Biochemist: The target is a plasmid stabilization protein from Hyphomicrobiales: MTAKPIVPRQSARGDVENAVDYYAHTAGAQIAIGFIDALQSTYTLIAERPASGSLRYAYELGLLDLRCTTIRGFPYVIFYLERADHVDVWRVLHAKQDIPAWLQGSEASDQLRI

The starting binder is a nanobody, numbered sequentially along its chain: QWQLVESGGGLVQAGGSLRLSCTASGFTFSTYIMGWYRQTAGNEREWVAFITTRGNAYYADSVKGRFTISRDNAKNTVYLQMNSLKPEDTAVYYCAATGGIEDGGSYFYRSYWGQGTPVTVSS

A model of the two together, with the target as the first chain:
Amino acid sequence: MTAKPIVPRQSARGDVENAVDYYAHTAGAQIAIGFIDALQSTYTLIAERPASGSLRYAYELGLLDLRCTTIRGFPYVIFYLERADHVDVWRVLHAKQDIPAWLQGSEASDQLRI
Amino acid sequence: QWQLVESGGGLVQAGGSLRLSCTASGFTFSTYIMGWYRQTAGNEREWVAFITTRGNAYYADSVKGRFTISRDNAKNTVYLQMNSLKPEDTAVYYCAATGGIEDGGSYFYRSYWGQGTPVTVSS
Repeated sequence: MTAKPIVPRQSARGDVENAVDYYAHTAGAQIAIGFIDALQSTYTLIAERPASGSLRYAYELGLLDLRCTTIRGFPYVIFYLERADHVDVWRVLHAKQDIPAWLQGSEASDQLRI
Repeated sequence: QWQLVESGGGLVQAGGSLRLSCTASGFTFSTYIMGWYRQTAGNEREWVAFITTRGNAYYADSVKGRFTISRDNAKNTVYLQMNSLKPEDTAVYYCAATGGIEDGGSYFYRSYWGQGTPVTVSS
């Protein structure tokens, strides 16, 4: 089975940059590099097995096929759709701070607009 | 194909300076977090510095105030300016790329490592 390439949207890249800066400023640069390493490991798992991600938030967001996978060792969740030839990564959000705000706002429905 | 080519290493006396360069090809450089690592014989690679796509730079405690990472997206190059070098800085230095988007919308999960550039700091 060939791994699908991970294609992060600009919003997901921005989420990662925000998380890296957050950890660098609040916990130190060594923790920020650990987050980057954990993100890469988690992206590898998703690329190899895209269907393994949880549909936990799909109904709350009205996004039937949106999957999520938690970054090992960090309270961040990767949200993605499996496409025919790639993995479409939408967001990388903090479970306690970012996901509740995302679920309450209209931001998720805006990302569904094709 | 992806390539990262490090250069600028060499022999320098303690207290001296070197500037390392890493030139990238085969990918969209501006969308990658770039970093420098180093390795001494018999040890694991040690993180030294990284620079985000927004240009924010972060350093290991052992090099803060002495090393400066920078990037030039027009030249697909990341730099490590190493000042006030110590014998403890003697290592092989590697650059790495993390995260990004290629033409065709793909991102590959691996840190690309060059062959490294050796730095020797004599006392």

Where is the site?

Structural biologist: Mostly on helices, with a strand and loop near the target's N-terminus. All structures and binding effects here are computed predictions, not measurements. Each variant builds on the best design so far, the reference, and is compared with it.

Biochemist: What do Y59->L in CDR2 and Y107->R in CDR3 do?

Structural biologist: They are predicted to be tolerated, but a tie leaves the reference unchanged. Either residue at 59 only grazes target A29. Y107 makes a backbone hydrogen bond with target I6 and rests against I6, P8 and Y43, whereas arginine just brushes P5. The contacts don't explain why that costs so little.

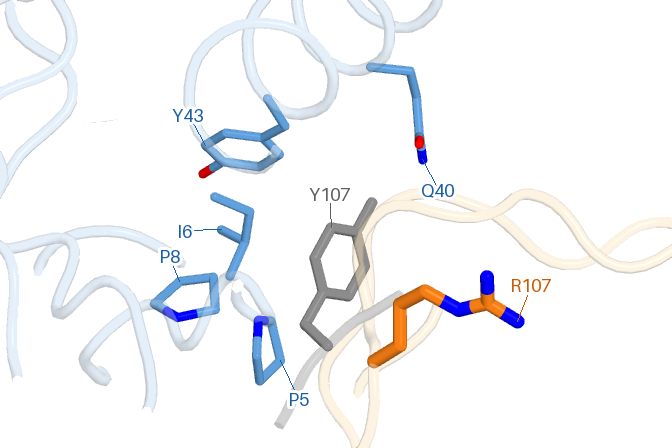
Y107->R, old side chain gray and new orange, with target P5, I6, P8 and Y43 in blue. In every panel, a dashed line is a polar contact in that particular model; the text follows the consensus of the predictions, so the two can differ.

Biochemist: And Y58->L in CDR2?

Structural biologist: It underperforms in silico. The tyrosine hydrogen-bonds to target D21 and lies against A24 and H25. The variant has no reliable pose, but leucine lacks both the ring and the hydroxyl, a plausible cause.

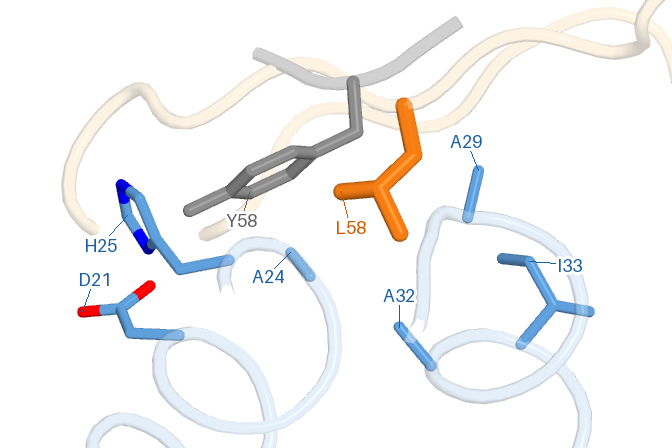
Y58->L with target D21, A24 and H25.

Biochemist: What about R54->H in the same loop?

Structural biologist: It is inferior by the score. Arginine lies along target E17, hydrogen-bonds to N18 and forms a salt bridge with D21. Histidine's placement is uncertain; being shorter and mostly neutral, it probably suits this acidic patch less.

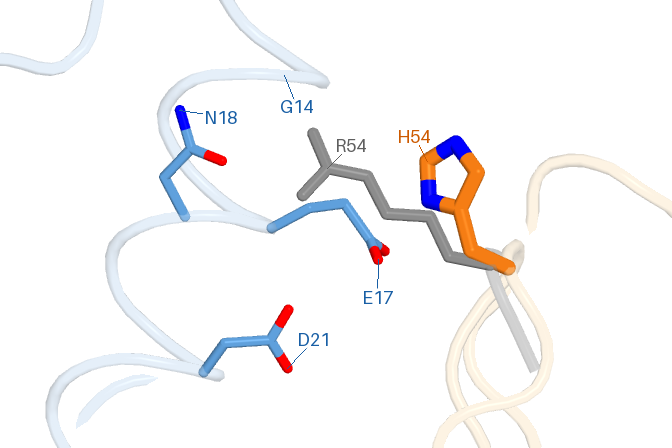
R54->H, overlaid on the reference pose, with target E17, N18 and D21.

Biochemist: Y58->H together with Y107->I?

Structural biologist: The pair is predicted to be damaging. It removes the tyrosines facing target D21 and Y43, but without a dependable pose I can't apportion the loss.

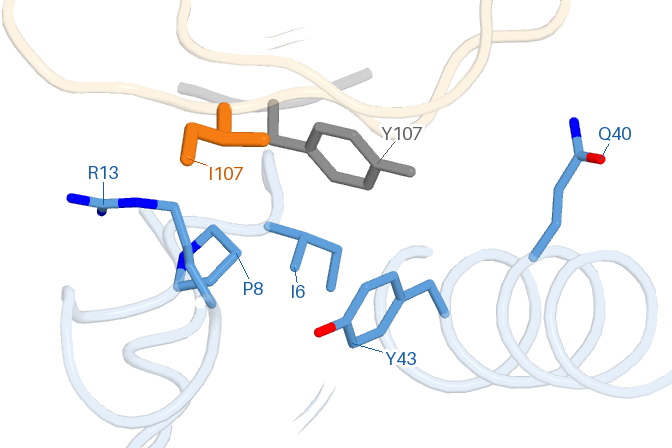
Y107->I with target I6, P8 and Y43.

Biochemist: And R54->N with Y107->I?

Structural biologist: This also underperforms in silico, with its pose unsettled. Asparagine cannot replace arginine's salt bridge to target D21, although the isoleucine may contribute too.

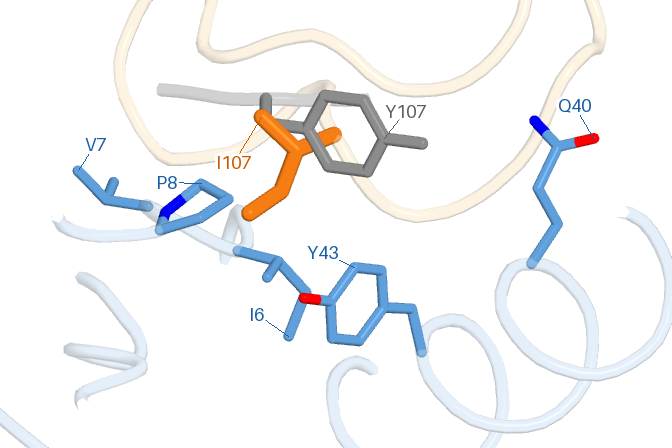
Y107->I, overlaid on the reference pose, with target I6, P8 and Y43.

Biochemist: How about F50->G in CDR2 with Y109->L in CDR3?

Structural biologist: That variant is far inferior by the score. F50 covers target V20, A32 and I33, while Y109 lies against I6, Q40, Y43, T44 and A47. No trustworthy pose emerges, but removing both rings presumably strips away much of the hydrophobic packing.

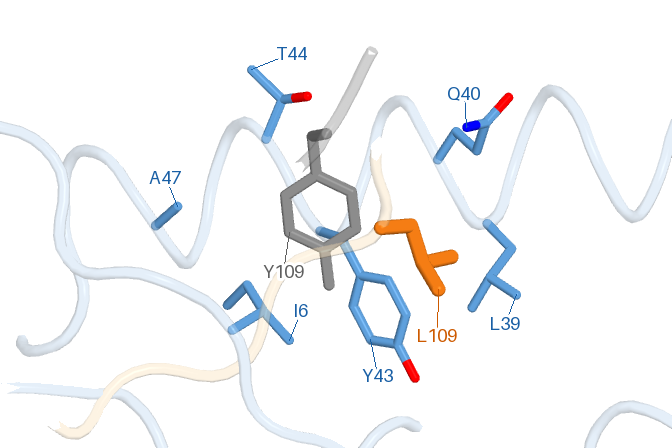
Y109->L, overlaid on the reference pose, with target Q40, Y43 and T44.

Biochemist: S106->D in CDR3?

Structural biologist: It is level with the reference by the score. Serine only skims target P5 and I6, and aspartate makes no lasting contact, so there seems little to lose.

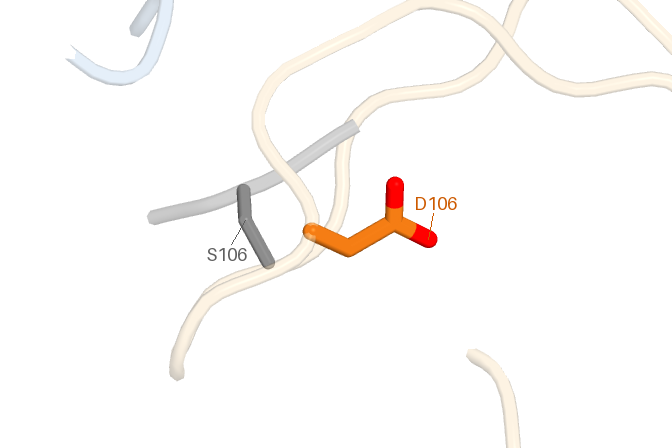
S106->D, with the old binder overlaid on the new pose and no target residue close enough to draw.

Biochemist: What of F50->S with T98->N in CDR3?

Structural biologist: Together they are predicted to be damaging. T98 hardly reaches target I36 and Q40, whereas F50 covers a nonpolar patch that serine would fill poorly. I suspect the missing ring, but the pose is uncertain and neither substitution is isolated.

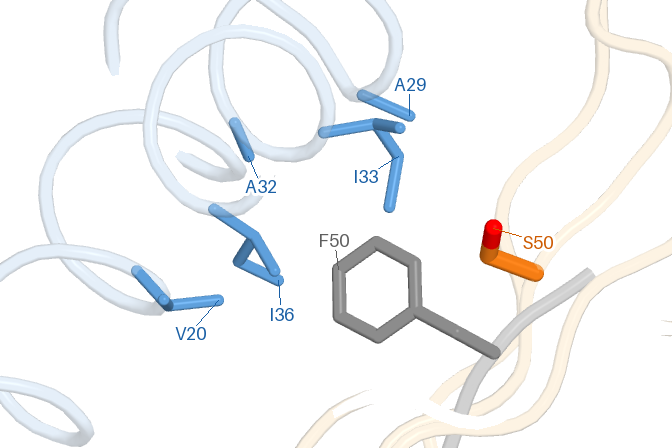
F50->S with target V20, A32 and I33.

Biochemist: And the binder's I33->S, in CDR1, with Y107->L?

Structural biologist: They are predicted to be tolerated, so the starting design remains the reference. Serine, like isoleucine, makes only glancing contact. Leucine gives up the tyrosine's backbone bond and packing, just grazing target A3 and I6, and Y58 loses its bond to target D21. The contacts don't account for the tie.

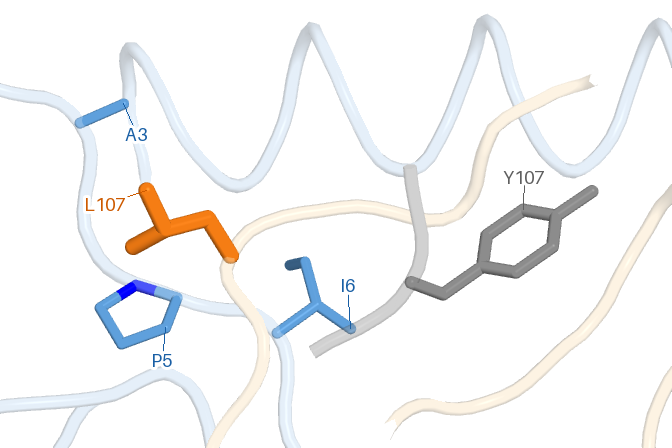
Y107->L, with the old binder overlaid on the new pose, beside target A3, P5 and I6.

Biochemist: T98->I alone?

Structural biologist: It outperforms the start in silico and becomes the reference. Where threonine scarcely meets target I36, isoleucine packs against it. A larger, nonpolar side chain likely matches that hydrophobic helix surface better.

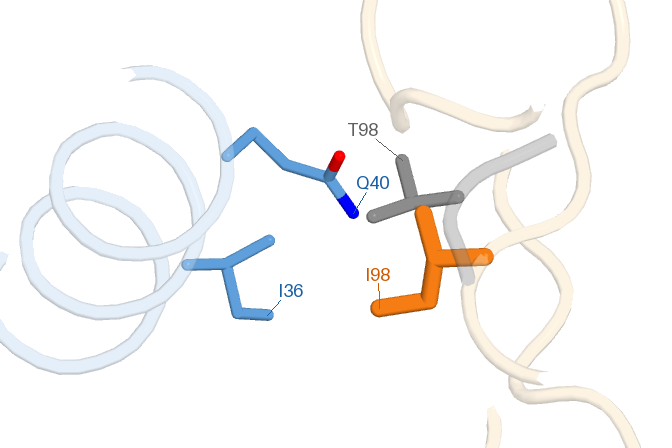
T98->I with target I36 and Q40.

Biochemist: What does T52->Y in CDR2 do?

Structural biologist: It ties in silico and is not kept. Threonine lightly touches target E17 and D21; tyrosine packs against D21 and hydrogen-bonds to its side chain and backbone. However, the pose shifts, F50 leaves target V20, and T53 loses its bonds to target E17. Gains and losses may cancel.

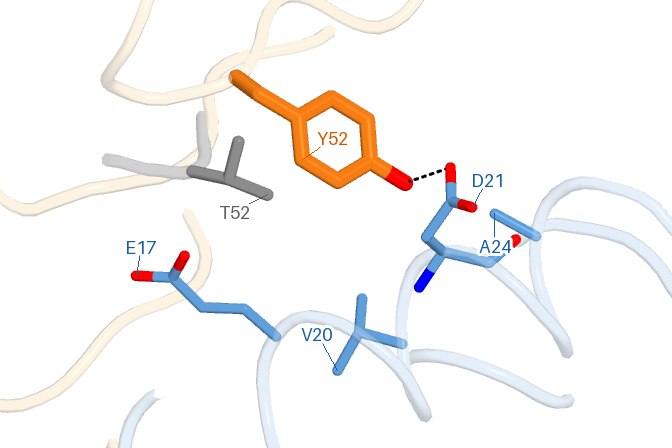
T52->Y with target E17, V20 and D21.

Biochemist: And I33->N in the binder?

Structural biologist: It is superior by the score and carried forward. Isoleucine leans on target E17, while asparagine only brushes V20 and I36. Binder F50 gains packing with target A29, and I98 with target I33, though other contacts go. The benefit may be indirect, from neighbors settling differently.

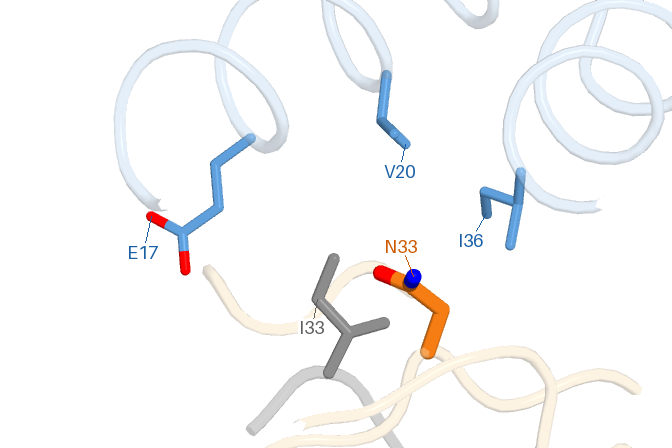
I33->N with target E17, V20 and I36.

Biochemist: T52->M with T53->V, both in CDR2?

Structural biologist: The pair is predicted to be neutral, and the reference stands. Methionine adds packing against target E17, V20 and D21, but valine cannot keep threonine's hydrogen bond to E17, and R54 loses its salt bridge to target D21. It looks like an even trade.

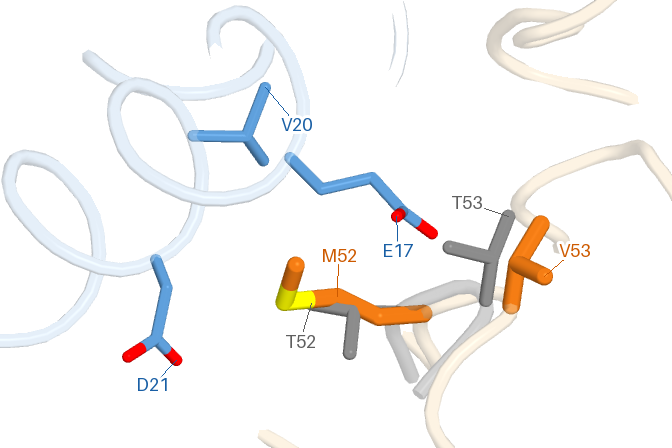
T52->M and T53->V with target E17, V20 and D21.

Biochemist: And T53->V with Y107->F?

Structural biologist: This combination is predicted to be advantageous and becomes the reference. Valine packs against target E17 instead of hydrogen-bonding. Ring 107, now without its hydroxyl, moves from target I6 and P8 to L39 and Q40, keeping Y43. R54 gains a bond to the backbone of target G14, and Y58 one to target D21. Neither substitution can take sole credit.

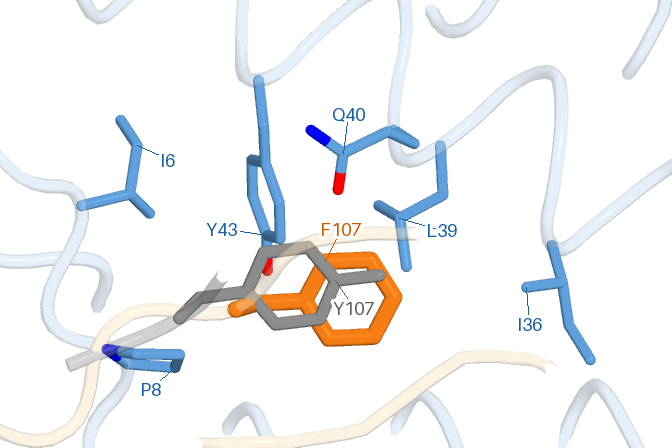
Y107->F with target I6, P8, L39, Q40 and Y43.

Biochemist: What about N33->D with Y58->K?

Structural biologist: That variant underperforms badly in silico. Lysine keeps the packing at target A24 and H25 and bonds to the H25 backbone, but loses the D21 bond. The pose shifts, and F50 comes off target I33. Aspartate only grazes target V20, and its charge may be unwelcome near the acidic helix.

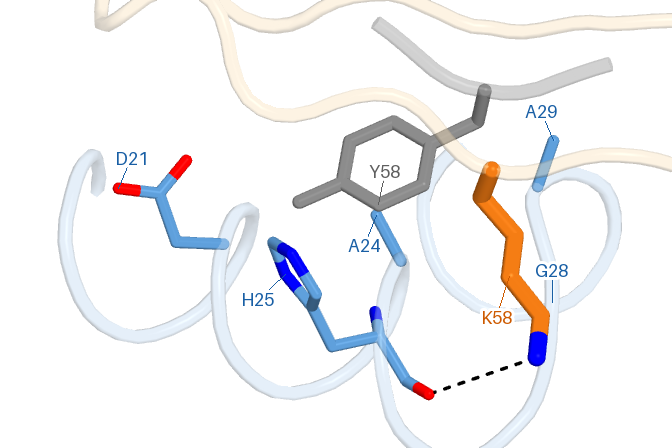
Y58->K with target D21, A24, H25 and G28.

Biochemist: Y32->F in CDR1 with F108->Y in CDR3?

Structural biologist: This is far superior by the score, and both are kept. The direct contacts don't explain it: before and after, position 32 has no stable contact and 108 merely skims target Q40. Elsewhere, binder E102 gains a salt bridge to target R13, F107 packs against that arginine, and S106 against target P5. Perhaps the pair reshapes CDR3.

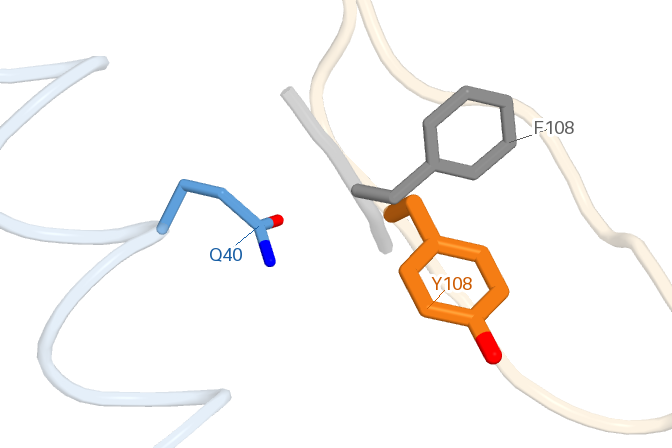
F108->Y with target Q40.

Biochemist: What happens on reverting with F107->Y?

Structural biologist: It is predicted to be tolerated, without gain, so phenylalanine stays. In this background both rings lie against target P8 and R13, and both residues bond to the I6 backbone, though tyrosine loses the packing with target Y43. The hydroxyl appears to matter little.

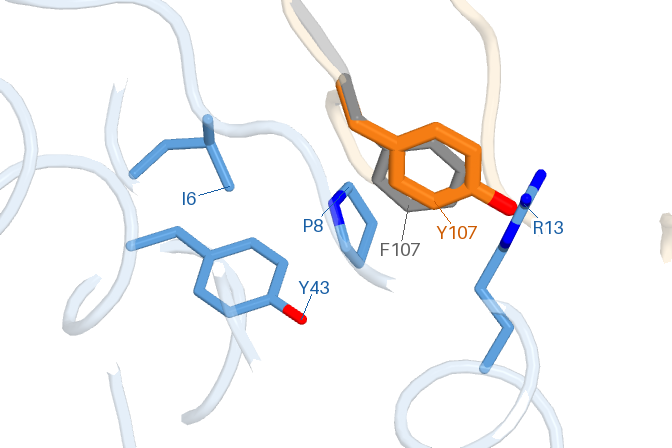
F107->Y with target I6, P8, R13 and Y43.

Biochemist: E102->W in CDR3?

Structural biologist: It is predicted to be severely damaging. Glutamate pairs with target R13, whereas tryptophan finds no steady partner, and Y58 also loses its bond to target D21. Bulk apparently cannot replace the complementary charge.

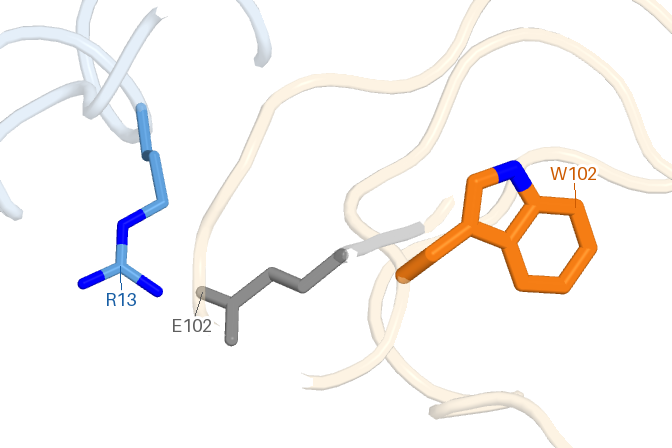
E102->W with target R13.

Biochemist: And Y58->R?

Structural biologist: It is inferior by the score. Arginine still lies against target A24 and H25 but, despite its charge, fails to keep the D21 bond, and binder N56 loses hold of D21 too. As with the other replacements here, tyrosine's geometry seems hard to imitate.

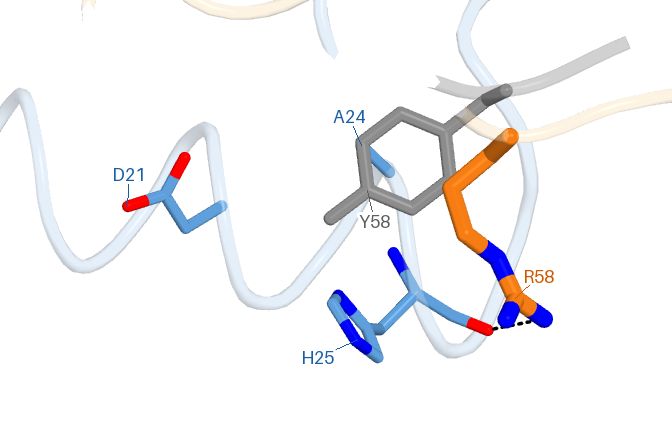
Y58->R with target D21, A24 and H25.

Biochemist: Which design is best overall?

Structural biologist: The one carrying Y32->F, I33->N, T53->V, T98->I, Y107->F and F108->Y. It far outperforms the start in silico, with a confidently predicted interface: QWQLVESGGGLVQAGGSLRLSCTASGFTFSTFNMGWYRQTAGNEREWVAFITVRGNAYYADSVKGRFTISRDNAKNTVYLQMNSLKPEDTAVYYCAAIGGIEDGGSFYYRSYWGQGTPVTVSS

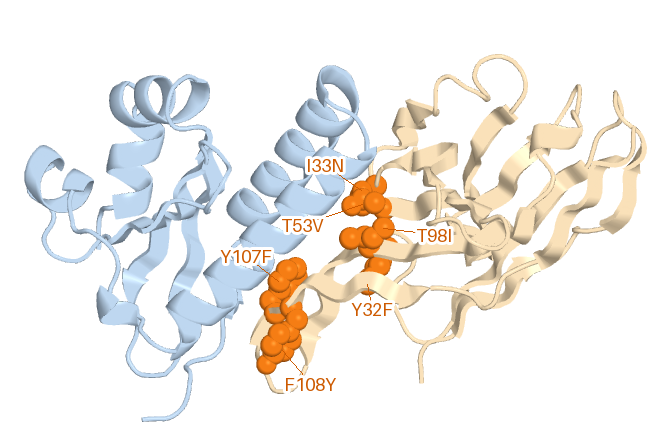
The final complex, target pale blue and binder pale orange, with side chains that differ from the start as orange spheres.

Biochemist: So what does this target want from a binder?

Structural biologist: The predictions favor a hydrophobic center: aromatic F50 over target V20, A29 and I33, aliphatic I98 against target I33 and I36, and Y109 along target L39, Q40 and Y43. Around it they favor matched polar groups: long, positive R54 at target E17 and N18, hydrogen bonds from T52, N56 and Y58 to target D21, and acidic E102 opposite target R13.

Binder position 107 meets the target's strand and accepts either phenylalanine or tyrosine. Binder N33 and the F32 and Y108 pair are favored despite little direct contact. The predictions argue against replacing Y58 or removing the charge at 54 or 102 and, from paired substitutions only, against shrinking the rings at 50 and 109.